The surface that this nanobody covered on its target, a plasmid stabilization protein from Bacteroidota, was mostly helical, with neighboring strands and a loop along its edge. Every structure here was computed, and every verdict on binding came from a prediction rather than a measurement.

Target sequence: MEKIIIYLPEVRIYFNDLMDVLFKQEYFGFMDSAEEYVLKIKSFIEENIATFPAKNTPVELQQYGEKYLTYKANEHTSWYIFFSQIEQNYFIKFITNNHTSLAAKLNIDY

Starting nanobody: QVQLQESGGGLVQAGGSLRLSCAASGSIIGAYLMGWYRQAPGKQREFVAISLNGLNFYAGSVKGRFTISRDNAKNTVYLQMNSLEPEDTAVYYCNVRLGVDRYWGQGTQVTVSA

Backbone model:
Amino acid sequence: MEKIIIYLPEVRIYFNDLMDVLFKQEYFGFMDSAEEYVLKIKSFIEENIATFPAKNTPVELQQYGEKYLTYKANEHTSWYIFFSQIEQNYFIKFITNNHTSLAAKLNIDY
Amino acid sequence: QVQLQESGGGLVQAGGSLRLSCAASGSIIGAYLMGWYRQAPGKQREFVAISLNGLNFYAGSVKGRFTISRDNAKNTVYLQMNSLEPEDTAVYYCNVRLGVDRYWGQGTQVTVSA
Repeated sequence: MEKIIIYLPEVRIYFNDLMDVLFKQEYFGFMDSAEEYVLKIKSFIEENIATFPAKNTPVELQQYGEKYLTYKANEHTSWYIFFSQIEQNYFIKFITNNHTSLAAKLNIDY
Repeated sequence: QVQLQESGGGLVQAGGSLRLSCAASGSIIGAYLMGWYRQAPGKQREFVAISLNGLNFYAGSVKGRFTISRDNAKNTVYLQMNSLEPEDTAVYYCNVRLGVDRYWGQGTQVTVSA
């Protein structure tokens, strides 16, 4: 049965904002593609969400989805992708990273 | 709907400091993106400082002199401006992204005299 991944509007806009911020940062001397960075996050989600045992979202964050994935982008940055699942439909509802106060509520090592 | 109001602008001598405030009419705790932009007369609006989930970056012309921050308890975004130069003279606008919507303030004038 084929999975369906649905990025909610807030997440789609988040990715666009992230691309814009990364592009501005690269404008000051870094030429790597901001699009490629965001694509790697999306590819991780699509390749792992149905097969990787996701962690349970702590109760105080349950509004963002029942489970989350962790994508370690490099030695200093990890991304947390929150989702809900109904059958084979995966609704991506929220994304953040380990540099936020919200991530501290996950009680995880960096 | 969130309304943003900037304050803290004014006239300052070169080398001086100002702290701009951007007060929100509602909670901005869920805002993951916030920024300051400026527009000098006859020029296009340019970014000054942006924070995305605590990752801060600055325009090259202000790097090391300006600092963006927020106080969630006061629903306020700040721009600390140090070592001001006449070239910093502009109207400064704050902006936040909350959910799918992006909100802008009306602007505050900063004038730096030589």

Numbering ran sequentially along each chain, with no antibody scheme. All mutations were in the binder, and each trial built on the parent sequence, meaning the best design up to that point.

## Trial 1: Across CDR1 and CDR2

We began with L33Y + I50T + N53K. In CDR1, L33 rested on target D17. In CDR2, I50 grazed target V21 and K24, while N53 hydrogen-bonded to target Y14 and packed against Y14 and T100. Predicted binding was diminished. The model could not place the variant reliably, though a long lysine may have been a poor substitute for a short hydrogen-bonding partner.

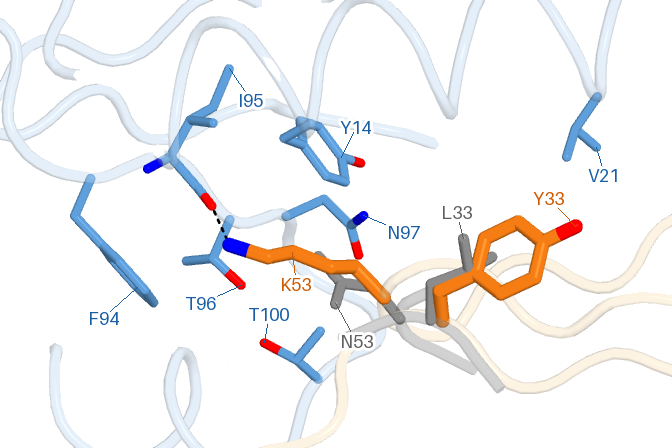
N53K and L33Y near target Y14, V21, N97 and T100, with old side chains gray, new ones orange and target residues blue. Only one of the repeated predictions is pictured each time, with dashes for its possible hydrogen bonds; the discussion ignores those that don't recur across predictions.

## Trial 2: Two tyrosines and a valine

Next came Y32F + Y58R + V100I. Y32, in CDR1, lay against target Y14 and D17 and hydrogen-bonded to D17. Y58, in CDR2, had no steady partner, and V100, in CDR3, covered target P9, E10 and I13. Modeling suggested that the binder lost affinity. No dependable pose emerged, but phenylalanine lacks the hydroxyl that suits an aspartate, which was one possible cost.

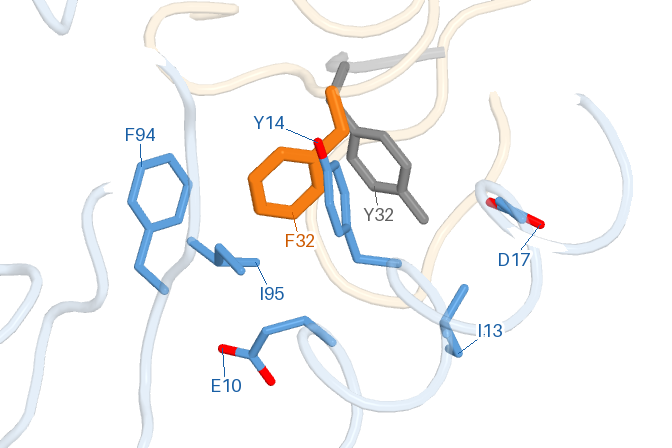
Y32F beside target E10, I13, Y14 and D17.

## Trial 3: Glutamine and histidine

L33Q + Y58H replaced the leucine on target D17 and the tyrosine that had no lasting contact. What we got was a decline in predicted binding, with the binder's position uncertain. Since only L33 had a steady contact to lose, the polar glutamine was the likelier culprit, though it was not tested alone.

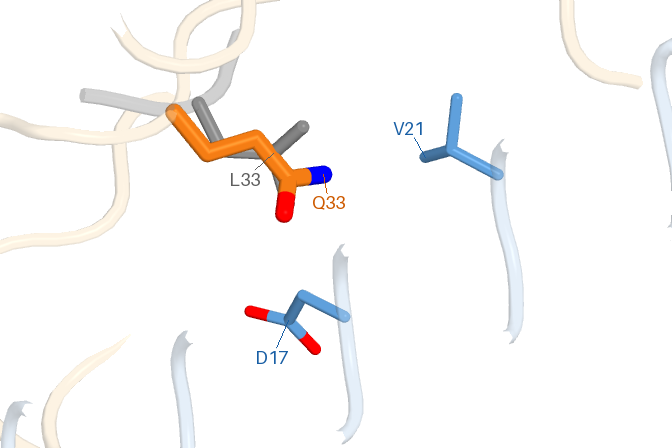
L33Q near target D17 and V21.

## Trial 4: The neighbors of an aspartate

L33G + R97L altered two residues that met target D17. L33 packed on it, while R97, in CDR3, formed a salt bridge with it and leaned on target I13. The variant was predicted to bind less tightly than the parent sequence, and its pose was unresolved. Leucine cannot pair with a charge and glycine has no side chain, so D17 probably lost two partners.

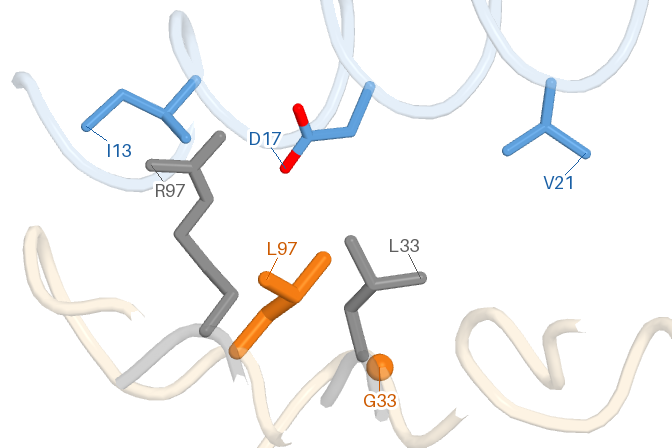
R97L and L33G with target I13, D17 and V21.

## Trial 5: Two leucines

L33N + L52I changed L33, on target D17, and L52, the CDR2 residue nestled among target Y14, D17, L18 and V21. The pair seemed to diminish affinity in the model, leaving no trustworthy contacts to inspect. Isoleucine is as hydrophobic as leucine but branches nearer the backbone, so shape may have mattered at 52, as may polarity at 33.

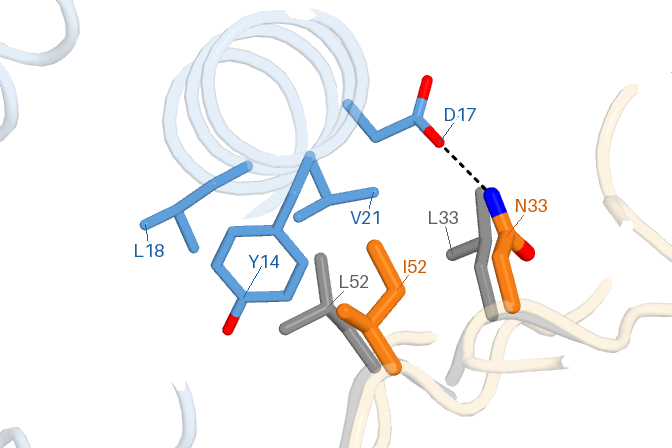
L52I and L33N against target Y14, D17, L18 and V21.

## Trial 6: Moving a charge

Y32R + R97V exchanged both the hydrogen-bonding tyrosine and the salt-bridging arginine at target D17. Were the binder to take these on, the model indicated, the result would be a loss of binding. The pose was uncertain. An arginine at 32 apparently could not stand in for the original pair, perhaps because a salt bridge depends on placement as well as charge.

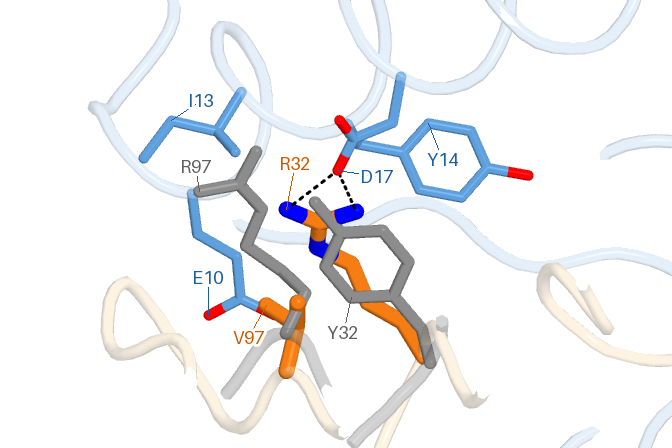
Y32R and R97V near target E10, I13, Y14 and D17.

## Trial 7: Two aromatic positions

Here we examined Y32F + F57L. Y32 hydrogen-bonded to target D17, and F57, in CDR2, packed on target V21. Computed binding was weakened, and the variant found no convincing position. Both designs with Y32F had now fallen back, which pointed toward the missing hydroxyl, although the smaller side chain at 57 could also have contributed.

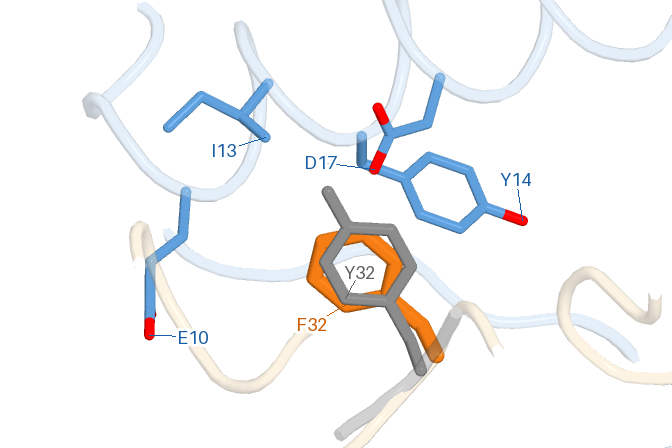
Y32F with target E10, I13, Y14 and D17.

## Trial 8: Across CDR2 and CDR3

N53K + F57N + R97P changed the residues that hydrogen-bonded to target Y14, covered target V21 and paired with target D17, respectively. Modeling suggested that the binder lost a great deal of affinity. Without a reliable pose the blame could not be divided, but the salt bridge was no longer possible, and proline may also have distorted CDR3.

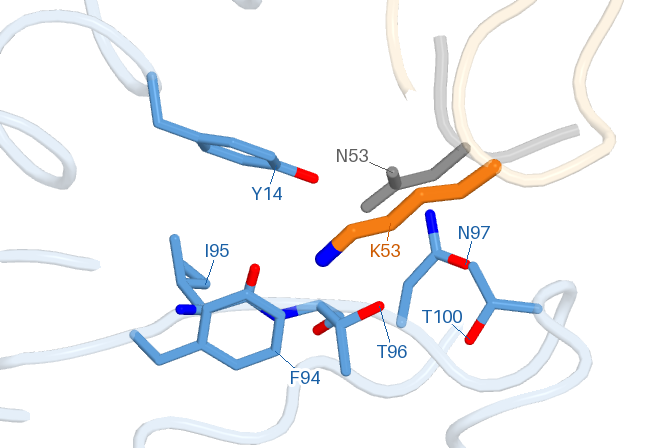
N53K near target Y14, N97 and T100, with the variant laid onto the earlier design's pose.

## Trial 9: Exchanging hydrophobic side chains

L33I + L55F altered L33, on target D17, and L55, the CDR2 residue resting on target H99. This gave a decline in predicted binding and no settled placement. Both positions stayed hydrophobic, so the likely problem was shape, either the branching at 33 or the bulk at 55.

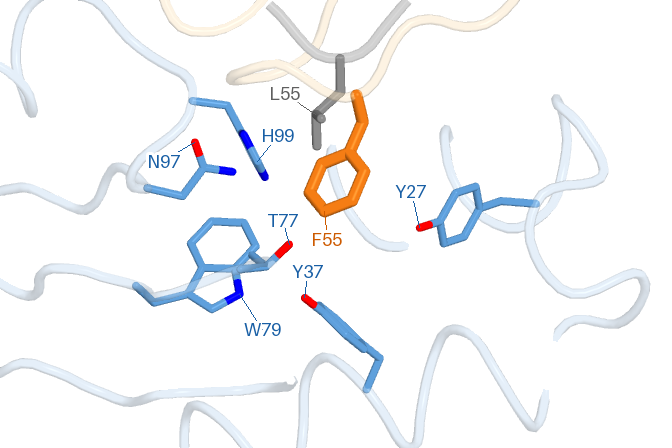
L55F near target T77, W79, N97 and H99.

## Trial 10: Along the helix

Y32L + L52P + F57Y replaced three residues that together covered target Y14, D17, L18 and V21. The modeled complex held far less tightly than that of the parent sequence, and its geometry was unclear. Leucine could not offer the tyrosine's hydrogen bond, and proline may have bent CDR2 while giving up hydrophobic contact.

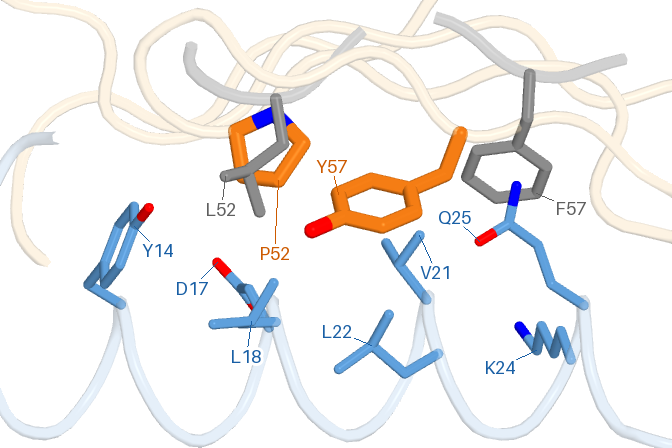
F57Y and L52P along target Y14, D17, L18, V21 and Q25.

## Trial 11: A tyrosine and a glycine

Y58Q + G99H changed Y58, which had no steady contact, and G99, a CDR3 residue that only brushed target E10 and I13. The pair seemed to enhance predicted affinity, and the variant became the parent sequence.

The binder's new H99 packed against target E10 and hydrogen-bonded to it, while Q58 made a backbone hydrogen bond with target Q25. Elsewhere, N53 gained a backbone hydrogen bond with target N97, and L55 reached target W79. Histidine plausibly helped by offering a donor to a carboxylate where glycine had no side chain, though this trial could not separate the two mutations.

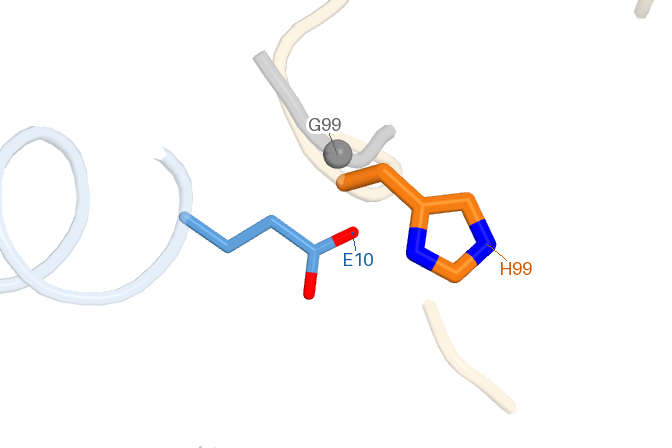
G99H beside target E10.

## Trial 12: Three conservative substitutions

Y32F + L52I + F57L changed Y32 and L52, both on target Y14 and D17, and F57, which now spanned target V21, L22, Q25 and Y27. The predicted result was a severe loss of binding, with no credible pose. Each mutation looked mild, but losing a hydroxyl, shifting a branch and removing a ring may have added up on a closely fitted surface.

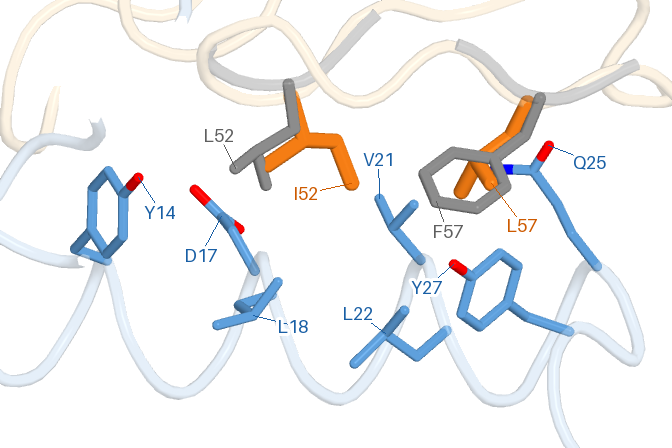
L52I and F57L near target Y14, L18, V21 and L22, with the variant laid onto the earlier design's pose.

## Trial 13: Leucine and serine

We then examined Y32L + R97S, at the tyrosine that hydrogen-bonded to target D17 and the arginine that balanced its charge. Predicted binding was greatly diminished, and the binder could not be placed with confidence. Leucine has no side-chain donor and serine is short and neutral, so the aspartate was probably left poorly satisfied.

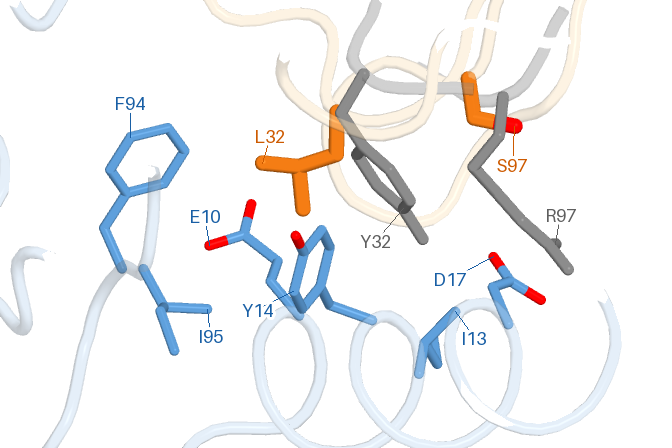
Y32L and R97S near target I13, Y14 and D17.

## Trial 14: Tryptophan and aspartate

Y32W + N53D changed the two residues flanking target Y14. Y32 also bonded to target D17, while N53 bonded to Y14 and N97 and touched T100. Modeling suggested that the binder roughly retained its affinity, and the parent sequence stayed as it was.

W32 kept a hydrogen bond to D17 and packed on target E10, I13 and Y14, while D53 reproduced the asparagine's contacts. Tryptophan, like tyrosine, combines an aromatic ring with a donor. The phenylalanine, leucine and arginine tried here each lacked one or both, which may explain the difference.

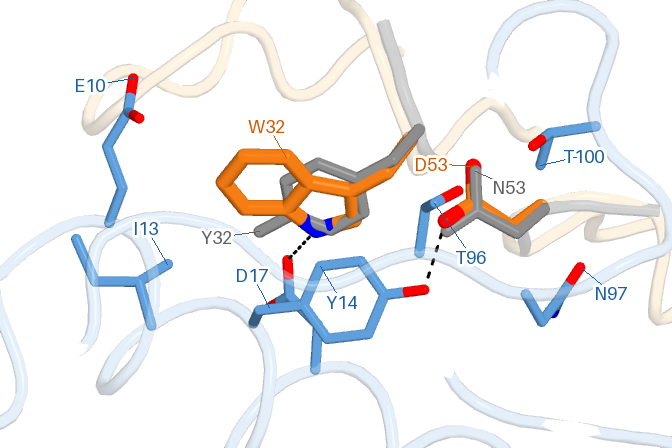
N53D and Y32W among target E10, Y14, D17, N97 and T100.

## Trial 15: Within CDR2

I50P + N53Y replaced I50, now packed on target V21, and N53, lodged by target Y14, N97 and T100. What came out was a steep decline in predicted binding, without a usable pose. Tyrosine may have been too large for the space at 53, or proline may have disturbed the backbone leading into the loop.

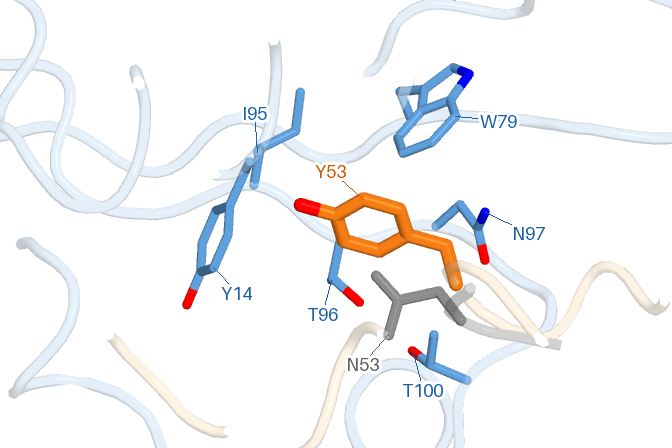
N53Y near target Y14, W79, N97 and T100.

## Trial 16: Serine and tyrosine

N53S + Q58Y changed the asparagine bonded to target Y14 and N97, and returned position 58, with its backbone bond to target Q25, to tyrosine. The variant was predicted to bind more tightly than the parent sequence, and took its place.

S53 kept both hydrogen bonds but shed the packing on target Y14 and T100, and Y58 kept the bond to Q25. These contacts did not explain the gain. They did suggest that glutamine at 58 was dispensable, since only N53S and G99H now differed from the start.

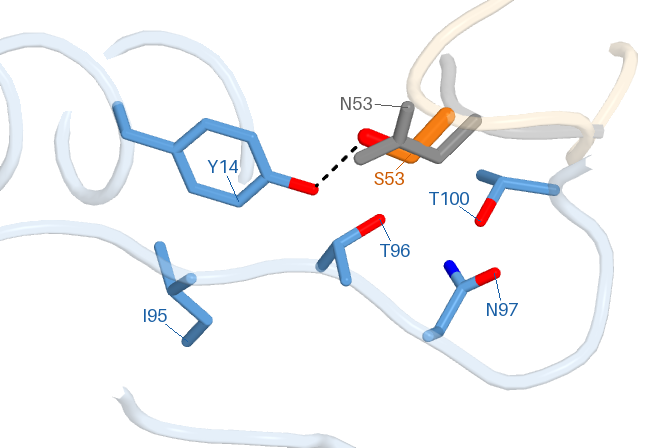
N53S with target Y14, N97 and T100.

## Trial 17: One mutation in each loop

L33G + S53D + H99G altered the binder's contacts with target D17, with Y14 and N97, and with E10, respectively. In the model, the combination seemed to diminish affinity sharply, and no firm pose remained. Aspartate at 53 had been accommodated in trial 14, so suspicion fell on the glycines, which stripped away side chains that had met D17 and E10.

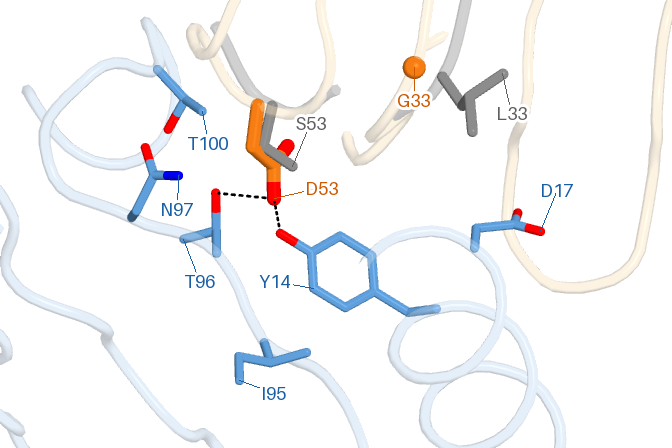
S53D and L33G near target Y14, D17, N97 and T100.

## Trial 18: Three aspartates

G30D + S53D + N56D changed S53, bonded to target Y14 and N97, along with G30 in CDR1 and N56 in CDR2, neither of which had a steady partner. The predicted result was an improvement in binding, and this became the parent sequence.

D53 kept both hydrogen bonds and restored packing on target Y14 and T100. D30 only grazed target Y64, and D56 made no lasting contact. The renewed packing may have helped, but asparagine had packed there too, and the effect of the added charges could not be isolated.

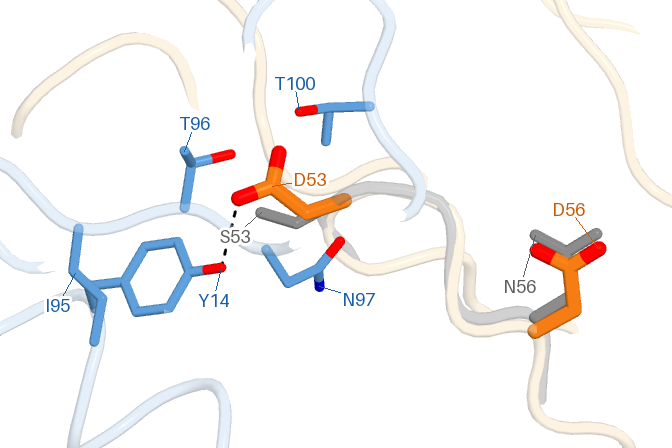
S53D and N56D near target Y14, N97 and T100.

## Trial 19: Adjacent positions in CDR2

Here we examined G54L + L55F. G54 just reached target H99, and L55 lay on target W79 and H99. Predicted binding was much diminished, so the parent sequence stood.

The binder adopted a different pose, with F55 against target Y7, R12, F15 and K42, and L54 without a steady partner. The added bulk may not have fitted the original site, or the turn may have needed glycine's flexibility.

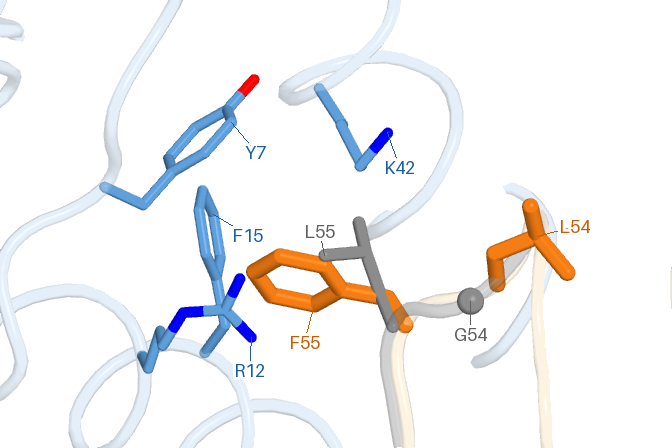
L55F and G54L with target Y7, R12, F15 and K42, the old binder laid onto the new pose.

## What the predictions favored

The best design was that of trial 18, carrying G30D + N53D + N56D + G99H relative to the start. It was predicted to bind far better than the starting nanobody, with a confidently modeled interface.

Final nanobody: QVQLQESGGGLVQAGGSLRLSCAASGSIIDAYLMGWYRQAPGKQREFVAISLDGLDFYAGSVKGRFTISRDNAKNTVYLQMNSLEPEDTAVYYCNVRLHVDRYWGQGTQVTVSA

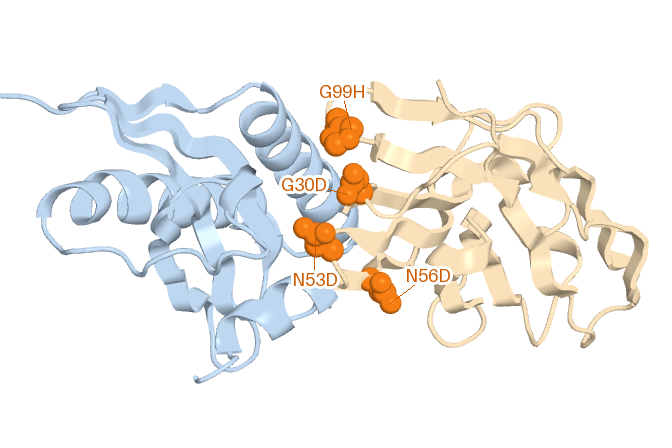
The whole final complex, with the target pale blue, the binder pale orange and side chains that differ from the start as orange spheres.

Because mutations always came in groups, the preferences at individual positions remained inferences. Around target D17, the predictions favored an aromatic hydrogen-bond donor at binder position 32, leucine at 33 and a salt-bridging arginine at 97. Beside target E10 they favored histidine at 99, with the binder's V100 covering target P9, E10 and I13. Position 53 suited a small polar residue, whether aspartate, serine or asparagine, able to bond with target Y14.

The rest of the interface was largely hydrophobic packing. The binder's L52 met target Y14 and L18, its F47, I50 and F57 covered the stretch from target V21 to Q25, and its L55 rested on target W79 and H99. The predictions argued against removing D17's partners, placing prolines in these loops, or adding bulk at 53 to 55. Even similar hydrophobic replacements fared poorly in the combinations tried, so the models favored keeping those shapes and adding a polar partner where the target had one to spare.